The binder, a nanobody, covers a stretch of helices and an adjoining loop on an SS18 N-terminal domain-containing protein from Percomorphaceae. The helices mix hydrophobic side chains with polar and charged ones, while the loop is rich in basic residues.

Target: MSVAFPSARPRTKGEVTPQSIQKMLDENHHLIQCIMDYQSKGKTAECTQYQQILHRNLVYLATIADSNQNMQSPPSHPSPTHTS

Starting binder: QVQLQESGGGLVQAGGSLRLSCAASGHTSSILRIGWFRQAPGKEREFVGAIIWADGKPSYADSVKDRFTISRDNAKNTVYLEMNNLKPEDTAVYYCAADTPYGGYGIGEDAYDYWGQGTQVTVSS

Folding the sequences together gives this model.
């Protein structure tokens, strides 16, 4: 949680916790249900704003997963630069 | 460039009702949704509910579901929060916020780019 990112697109503003991720997953579930309901009624144009929010959430989750994967890189995997 | 102004706060007795307004101006065509948040003294800001801008469909936090109603006046760029059966624990500063496609990524309140200054709601027992 930092105000050190003045750009219009900070990667995250708040703390990433299992609880905050679960809240976003719950939101995504709701968005998907709304999209499916509109699609079942042939109202695909009405899905637009739901899809925009869902897409942005999915990009965010992918960004977090990518960062978490980088953090899980093993510290025992040597940096070849210090093979001295 | 979205400006938001809340109004309608005040003092109300437990069991009473109050309707808040959130007037949006500026680049309102970019709004994806309007969210309502509240912050009680000494507590973190908490989600109350939201409404999708184009179709006016609301969603609510479990704690206020059944008591609060969010709606939009299509002609006025105004969103309402109708609060019924108010309880002392509903006492807080209430904020409306706008989510736009040009804002940053985030969870909960961090997804919202533009914020009003808030309006105080006080529920006396």
């Amino acid at each position: 949680m930092s105000v050190a990112f003045p750009s219009a697109r900070p990667r995250t503003k708040g703390e990433v916790t299992p609880q905050s991720i679960q809240k976003m997953l719950d939101e995504n579930h709701h968005l998907i249900q709304c999209i499916m309901d509109y699609q079942s009624k042939g109202k695909t144009a009405e899905c637009t704003q739901y899809q925009q929010i869902l897409h942005r959430n999915l990009v965010y989750l992918a960004t977090i997963a990518d960062s978490n994967q980088n953090m899980q890189s093993p510290p025992s995997h040597p940096s070849p630069t210090h093979t001295s | 460039q979205v400006q938001l102004q809340e109004s309608g706060g005040g003092l109300v007795q437990a069991g009473g009702s109050l309707r808040l307004s959130c007037a949006a101006s500026g680049h309102t065509s970019s709004i994806l949704r309007i969210g309502w948040f509240r912050q009680a003294p000494g507590k973190e800001r908490e989600f109350v509910g939201a409404i999708i801008w184009a179709d006016g469909k609301p969603s609510y936090a479990d704690s206020v579901k059944d008591r609060f109603t969010i709606s939009r006046d299509n002609a006025k760029n105004t969103v309402y929060l109708e609060m019924n059966n108010l309880k002392p624990e509903d006492t807080a500063v209430y904020y409306c916020a706008a989510d736009t496609p040009y804002g940053g990524y985030g969870i909960g309140e961090d997804a919202y780019d533009y914020w009003g200054q808030g309006t105080q709601v006080t529920v006396s027992s």

Numbering is sequential along each chain. All structures and outcomes are computed rather than measured, with each effect drawn from a comparison of predicted interfaces. Every mutant is built on and judged against the working design, the best binder so far.

## Mutant 1: Asp110Ile

Asp110, in the binder's third binding loop (CDR3), rests against target Lys13 and hydrogen-bonds to the backbone of Gly14. Next to the working design, the Asp110Ile mutant is predicted to bind worse. No reliable binding arrangement emerges, but isoleucine's side chain cannot make that hydrogen bond, which may explain the loss.

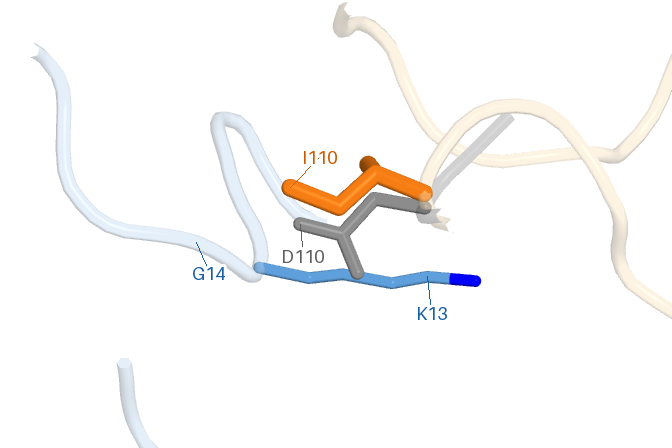
Asp110Ile overlaid on the earlier pose, with the old side chain gray, the new one orange and target Lys13 and Gly14 blue. Here and below, any dashes link polar atoms that lie close in one sampled model; the text follows the consensus of the predictions, so the two can differ.

## Mutant 2: Ser59Gly + Thr100Asn

Ser59 in CDR2 has no steady partner, while Thr100 in CDR3 makes a backbone hydrogen bond to target Arg56. The pair produces weaker predicted binding. The complex is too uncertain to show which mutation is responsible.

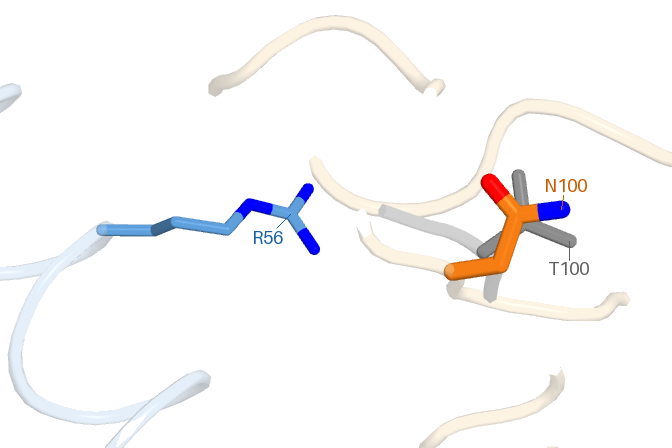
Thr100Asn beside target Arg56.

## Mutant 3: Ala54Pro + Thr100Ala

Binder Ala54 (CDR2) and Thr100 make backbone hydrogen bonds to target Gln49 and Arg56, respectively. Carrying both mutations, the binder is impaired in modelled binding and cannot be placed with confidence. Proline may distort CDR2, though Thr100 also changed in the previous mutant and could matter in both.

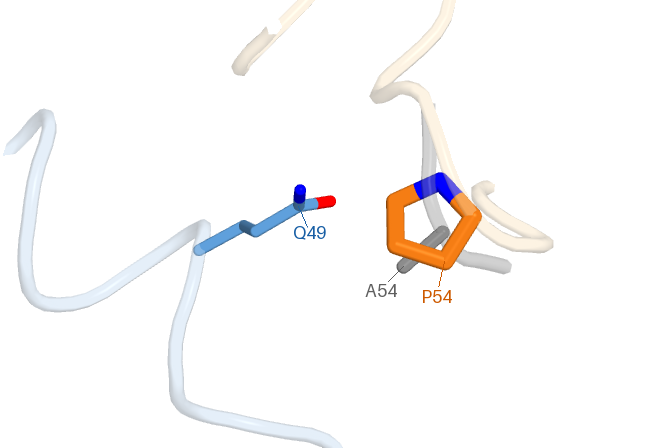
Ala54Pro overlaid on the earlier pose, near target Gln49.

## Mutant 4: Leu32Met + Asp110Phe

Leu32 in CDR1 lies against target Gln52 and Ile53, and binder Asp110 meets target Lys13 and Gly14. Relative to the working design, the pair makes the predicted interaction stronger, and both mutations are kept. The binder shifts, with Met32 retaining leucine's partners and Phe110 covering target Thr12 and Gly14. Methionine's flexibility or the ring's broad face may improve the fit.

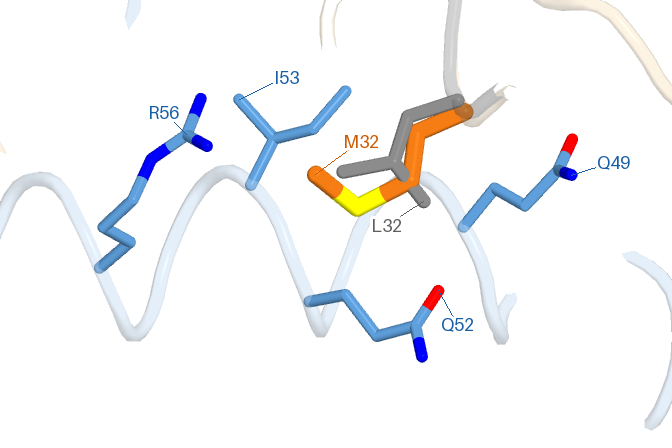
Leu32Met among target Gln49, Gln52, Ile53 and Arg56.

## Mutant 5: Met32Ile

The binder's new Met32 touches target Gln52 and Ile53. The model estimates that Met32Ile diminishes binding, and it offers no dependable structure. Isoleucine, branched close to the backbone, may fit less easily in this version of the interface.

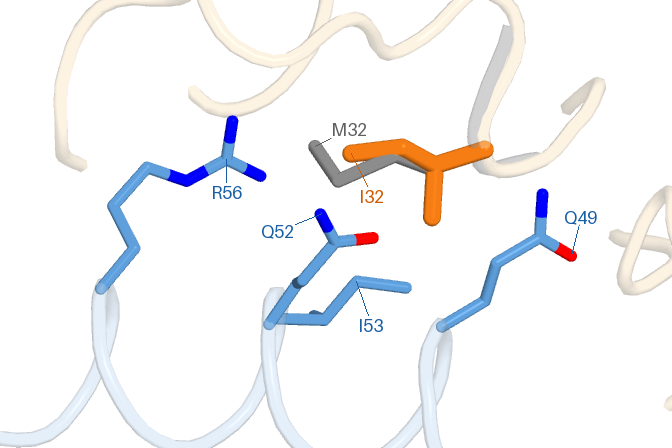
Met32Ile overlaid on the earlier pose, near target Gln52 and Ile53.

## Mutant 6: Asp55Glu

Asp55 in CDR2 hydrogen-bonds to target Tyr38 and Tyr50 and leans on the latter. Under Asp55Glu, computed affinity moves downward, and the placement becomes doubtful. Glutamate keeps the charge but adds a methylene group, suggesting that reach matters between these tyrosines.

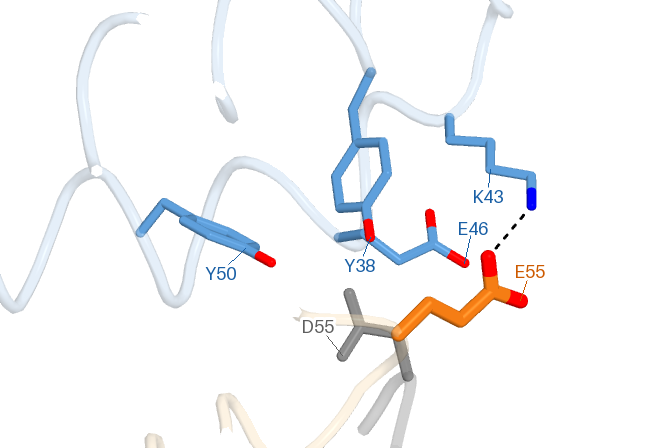
Asp55Glu with target Tyr38, Lys43, Glu46 and Tyr50.

## Mutant 7: Tyr105Pro + Tyr112Pro

In CDR3, Tyr105 nestles against target Arg56, Val59 and Tyr60, whereas Tyr112 has no lasting contact. This mutant is predicted to bind far worse than the working design. Its contacts are unresolved, but losing the Tyr105 ring probably costs packing, and either proline could bend the loop.

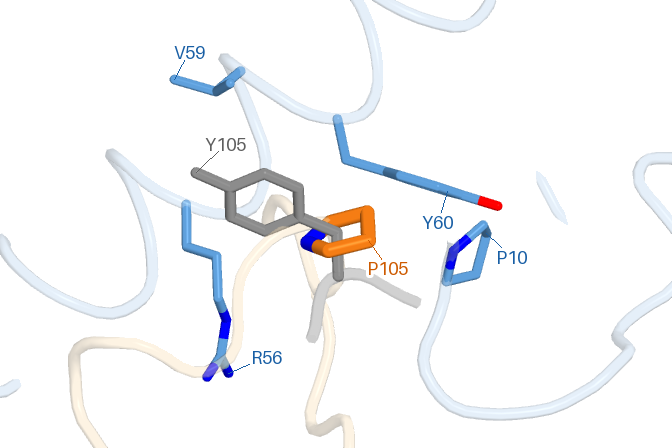
Tyr105Pro overlaid on the earlier pose, with target Pro10, Arg56, Val59 and Tyr60.

## Mutant 8: Gly106Phe + Phe110Trp

Gly106 in CDR3 grazes target Met24 and Tyr60, and binder Phe110 covers target Thr12 and Gly14. What these mutations produce is weaker modelled binding. No trustworthy pose results, though either larger side chain could crowd the site.

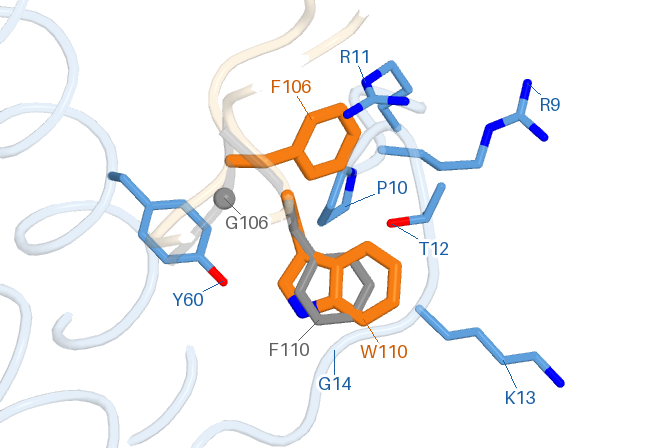
Gly106Phe + Phe110Trp overlaid on the earlier pose, with target Arg9 through Gly14 and Tyr60.

## Mutant 9: Gly104Leu + Phe110Arg

Gly104 in CDR3 only brushes target Arg56, while binder Phe110 lies on target Thr12 and Gly14. With this pair, the binder is impaired in predicted binding, and its position is unsettled. Arginine may be repelled by the basic target loop, or leucine may fit poorly.

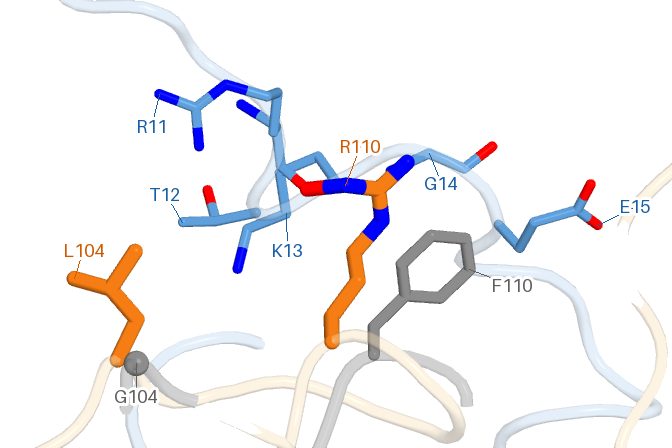
Gly104Leu + Phe110Arg beside target Arg11 through Glu15.

## Mutant 10: Ala54Asn

Binder Ala54 makes a backbone hydrogen bond to target Gln49. Ala54Asn makes the computed interaction stronger and joins the working design. The pose shifts, and asparagine keeps the bond while also packing against Gln49, a plausible source of the gain.

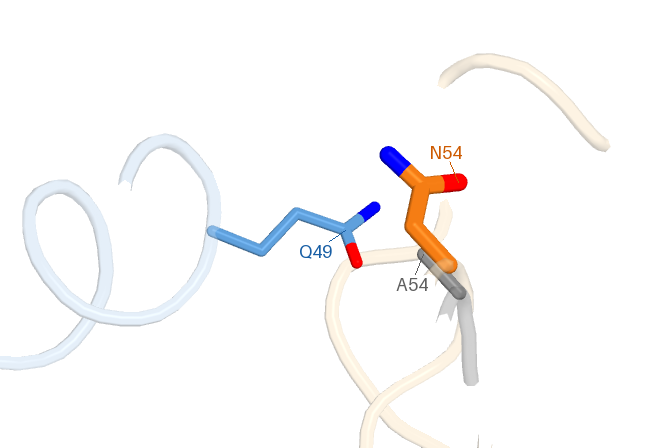
Ala54Asn beside target Gln49.

## Mutant 11: Ile52Trp + Gly106Asn

Ile52 in CDR2 sits against target Tyr50, and binder Gly106 skims target Met24 and Tyr60. The model estimates that the pair greatly diminishes binding. Trp52 reaches target His30 and Leu31 as well as Tyr50, while Asn106 merely grazes target Pro10 and Arg56. The binder moves, and among other rearrangements its Ile31 loses a backbone hydrogen bond to target Gln49 and its Arg33 leaves target Ile53. Added bulk at either site may unseat CDR1.

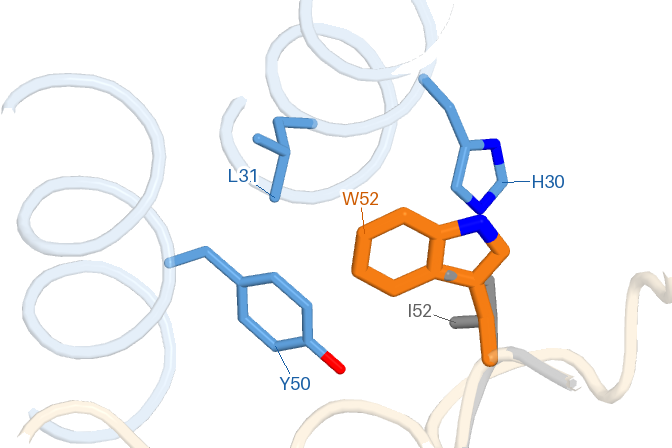
Ile52Trp with target His30, Leu31 and Tyr50, the old binder overlaid on the new pose.

## Mutant 12: Asp99Leu

Asp99 in CDR3 forms a salt bridge with target Arg56. Under Asp99Leu, expected affinity hardly moves, and the mutation is not kept. In a shifted pose, leucine meets target Ile53, while Arg56 bonds to the backbone of binder Pro101, Gly103 and Gly104 and is no longer near the binder's like-charged Arg33. These changes may offset the lost bridge.

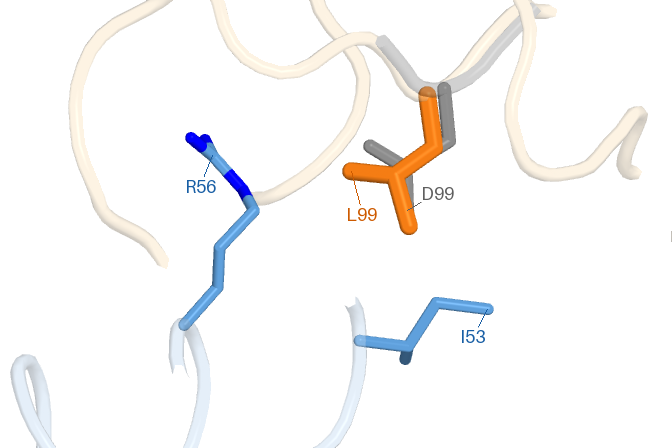
Asp99Leu with target Ile53 and Arg56.

## Mutant 13: Gly104Asp

Binder Gly104 now has no steady target contact. Next to the working design, the Gly104Asp mutant is predicted to bind better, and it takes over that role. Aspartate lies against target Arg11 and Lys13 and makes a backbone hydrogen bond to Arg56. Binder Tyr105 also gains backbone-to-backbone hydrogen bonds with Arg11 and Lys13. The negative charge probably helps draw the basic loop alongside CDR3.

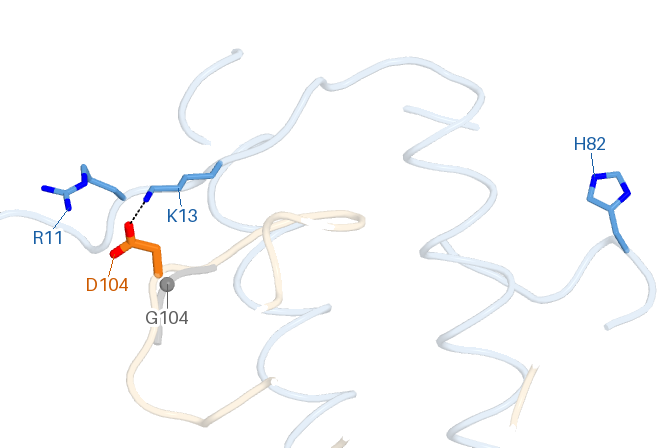
Gly104Asp with target Arg11, Lys13 and His82.

## Mutant 14: Asp55Trp + Gly103Trp

Binder Asp55 bonds to target Tyr38 and Tyr50, and Gly103 in CDR3 lightly touches target Arg56. The two tryptophans produce much weaker predicted binding, with no credible docking. Loss of the aspartate's hydrogen bonds and crowding near Arg56 are both possible causes.

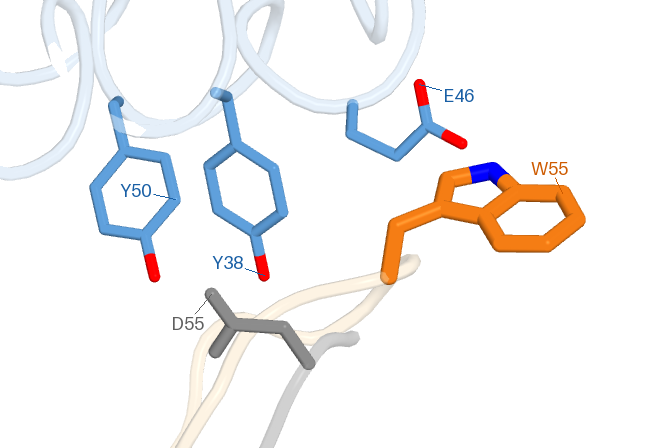
Asp55Trp with target Tyr38, Glu46 and Tyr50.

## Mutant 15: Ala111Gln

Ala111 in CDR3 has only glancing contact with target Arg56. Carrying Ala111Gln, the binder is essentially unchanged in modelled binding, so alanine stays. Glutamine hydrogen-bonds to target Asn57, but binder Met32 and Asp104 lose their contacts with Arg56, perhaps cancelling the benefit.

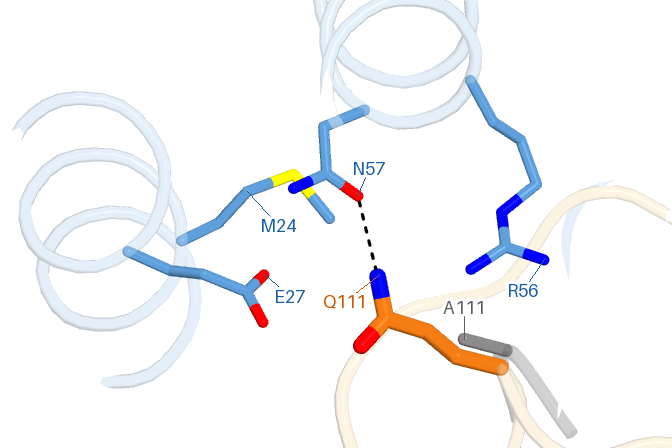
Ala111Gln among target Met24, Glu27, Arg56 and Asn57.

## Mutant 16: Asp99Glu + Tyr102Asp

In CDR3, Asp99 forms its salt bridge with target Arg56, and Tyr102 has no regular partner. Together the mutations make the predicted interaction stronger, and both are carried forward. Glu99 trades the bridge for packing against target Ile53, and Arg56 bonds to the backbone of binder Pro101 and Gly103 in place of Thr100. Asp102 makes no steady contact, though its charge may suit the basic surface. Neither mutation can be credited alone.

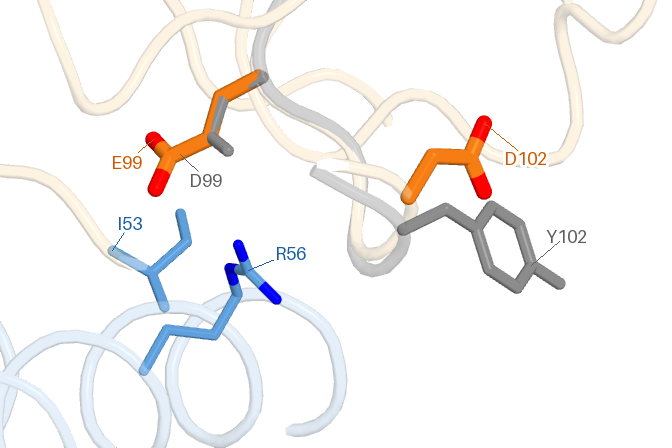
Asp99Glu + Tyr102Asp with target Ile53 and Arg56.

## Mutant 17: Thr28Ile + Met32Ile

In CDR1, Thr28 lacks a steady contact, while Met32 touches target Gln52, Ile53 and Arg56. The model estimates that binding stays about the same, and neither mutation is retained. Ile28 finds no partner, Ile32 meets target Gln49, Gln52 and Ile53, and binder Glu99 gains a salt bridge to Arg56. Since Met32Ile alone was unfavorable earlier, its effect seems to depend on the surrounding sequence.

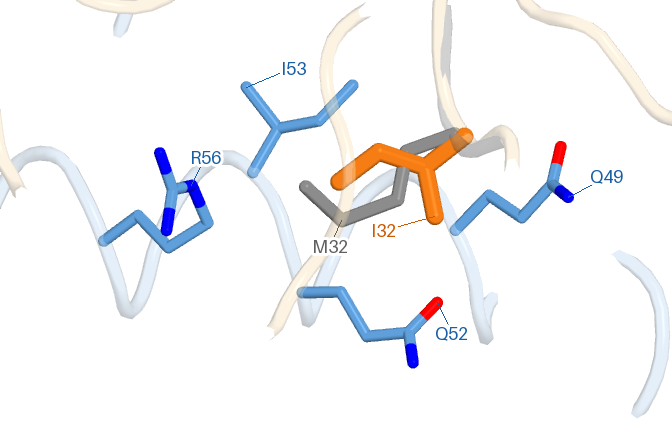
Met32Ile among target Gln49, Gln52, Ile53 and Arg56.

## Mutant 18: Asn54Phe + Ile107Thr

Binder Asn54 engages target Gln49. Ile107 in CDR3 shares a backbone hydrogen bond with target Lys13 and contacts Gly14, Ser20, Ile21, Met24 and Tyr60. Under this pair, computed affinity holds roughly level, and the working design stands. Phe54 adds target Ala45 and Glu46, while Thr107 keeps only Ser20, Met24 and Tyr60, so a gain may be masking a loss.

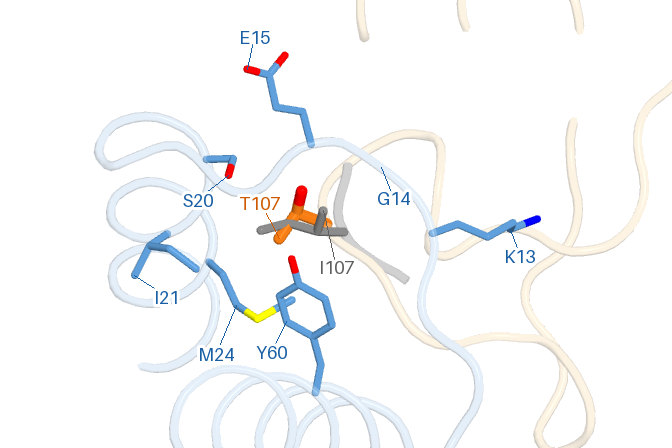
Ile107Thr with target Lys13, Gly14, Ser20, Ile21, Met24 and Tyr60.

## Mutant 19: Asn54Arg + Gly106Tyr

Binder Asn54 packs and hydrogen-bonds with target Gln49, and binder Gly106 just reaches target Lys13, Met24 and Tyr60. The mutant is predicted to bind far worse than the working design, and its geometry is unreliable. Every mutant replacing Gly106 has lost ground, suggesting a need for glycine's small size or flexibility, although none changes it alone.

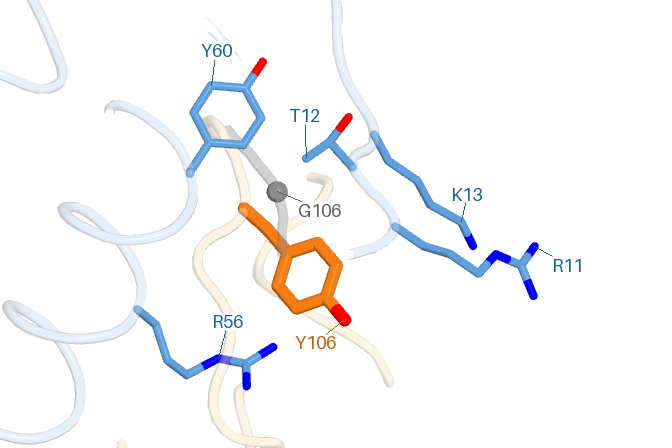
Gly106Tyr overlaid on the earlier pose, with target Arg11, Thr12, Lys13, Arg56 and Tyr60.

## The design and its target

The best design carries Leu32Met + Ala54Asn + Asp99Glu + Tyr102Asp + Gly104Asp + Asp110Phe. It is predicted to bind far better than the starting nanobody, through a confidently modelled interface.

Final binder: QVQLQESGGGLVQAGGSLRLSCAASGHTSSIMRIGWFRQAPGKEREFVGAIIWNDGKPSYADSVKDRFTISRDNAKNTVYLEMNNLKPEDTAVYYCAAETPDGDYGIGEFAYDYWGQGTQVTVSS

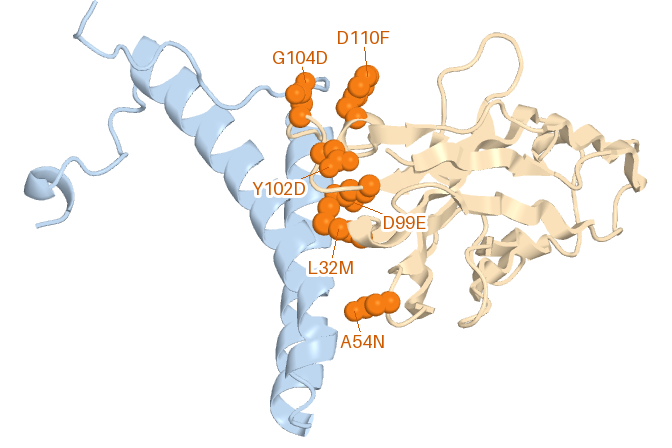
The final complex, with the target pale blue, the binder pale orange and side chains that differ from the start as orange spheres.

Along the target's helices, the predictions favor a mixed surface. Binder position 32 suits a hydrophobic side chain such as methionine against target Ile53, with binder Arg33 supplying a positive charge for target Glu27. In CDR2, Ile52 and the short, acidic Asp55 meet target Tyr50, Asp55 and Lys57 bond to target Tyr38, and Asn54 fits against target Gln49.

In CDR3, they favor an acid at 104 beside the basic loop, aromatic Tyr105 and aliphatic Ile107 against target Tyr60, and backbone groups available to target Arg56, whose salt bridge to position 99 appears replaceable. Phenylalanine at 110 and the acids Glu99 and Asp102 are supported only as members of pairs.

The predictions discourage lengthening binder Asp55 or putting isoleucine at 110. With less certainty, because the evidence comes from paired mutations, they also discourage new prolines in the loops, tryptophan at 52 or 103, arginine or tryptophan at 110, and replacing Thr100 or Gly106.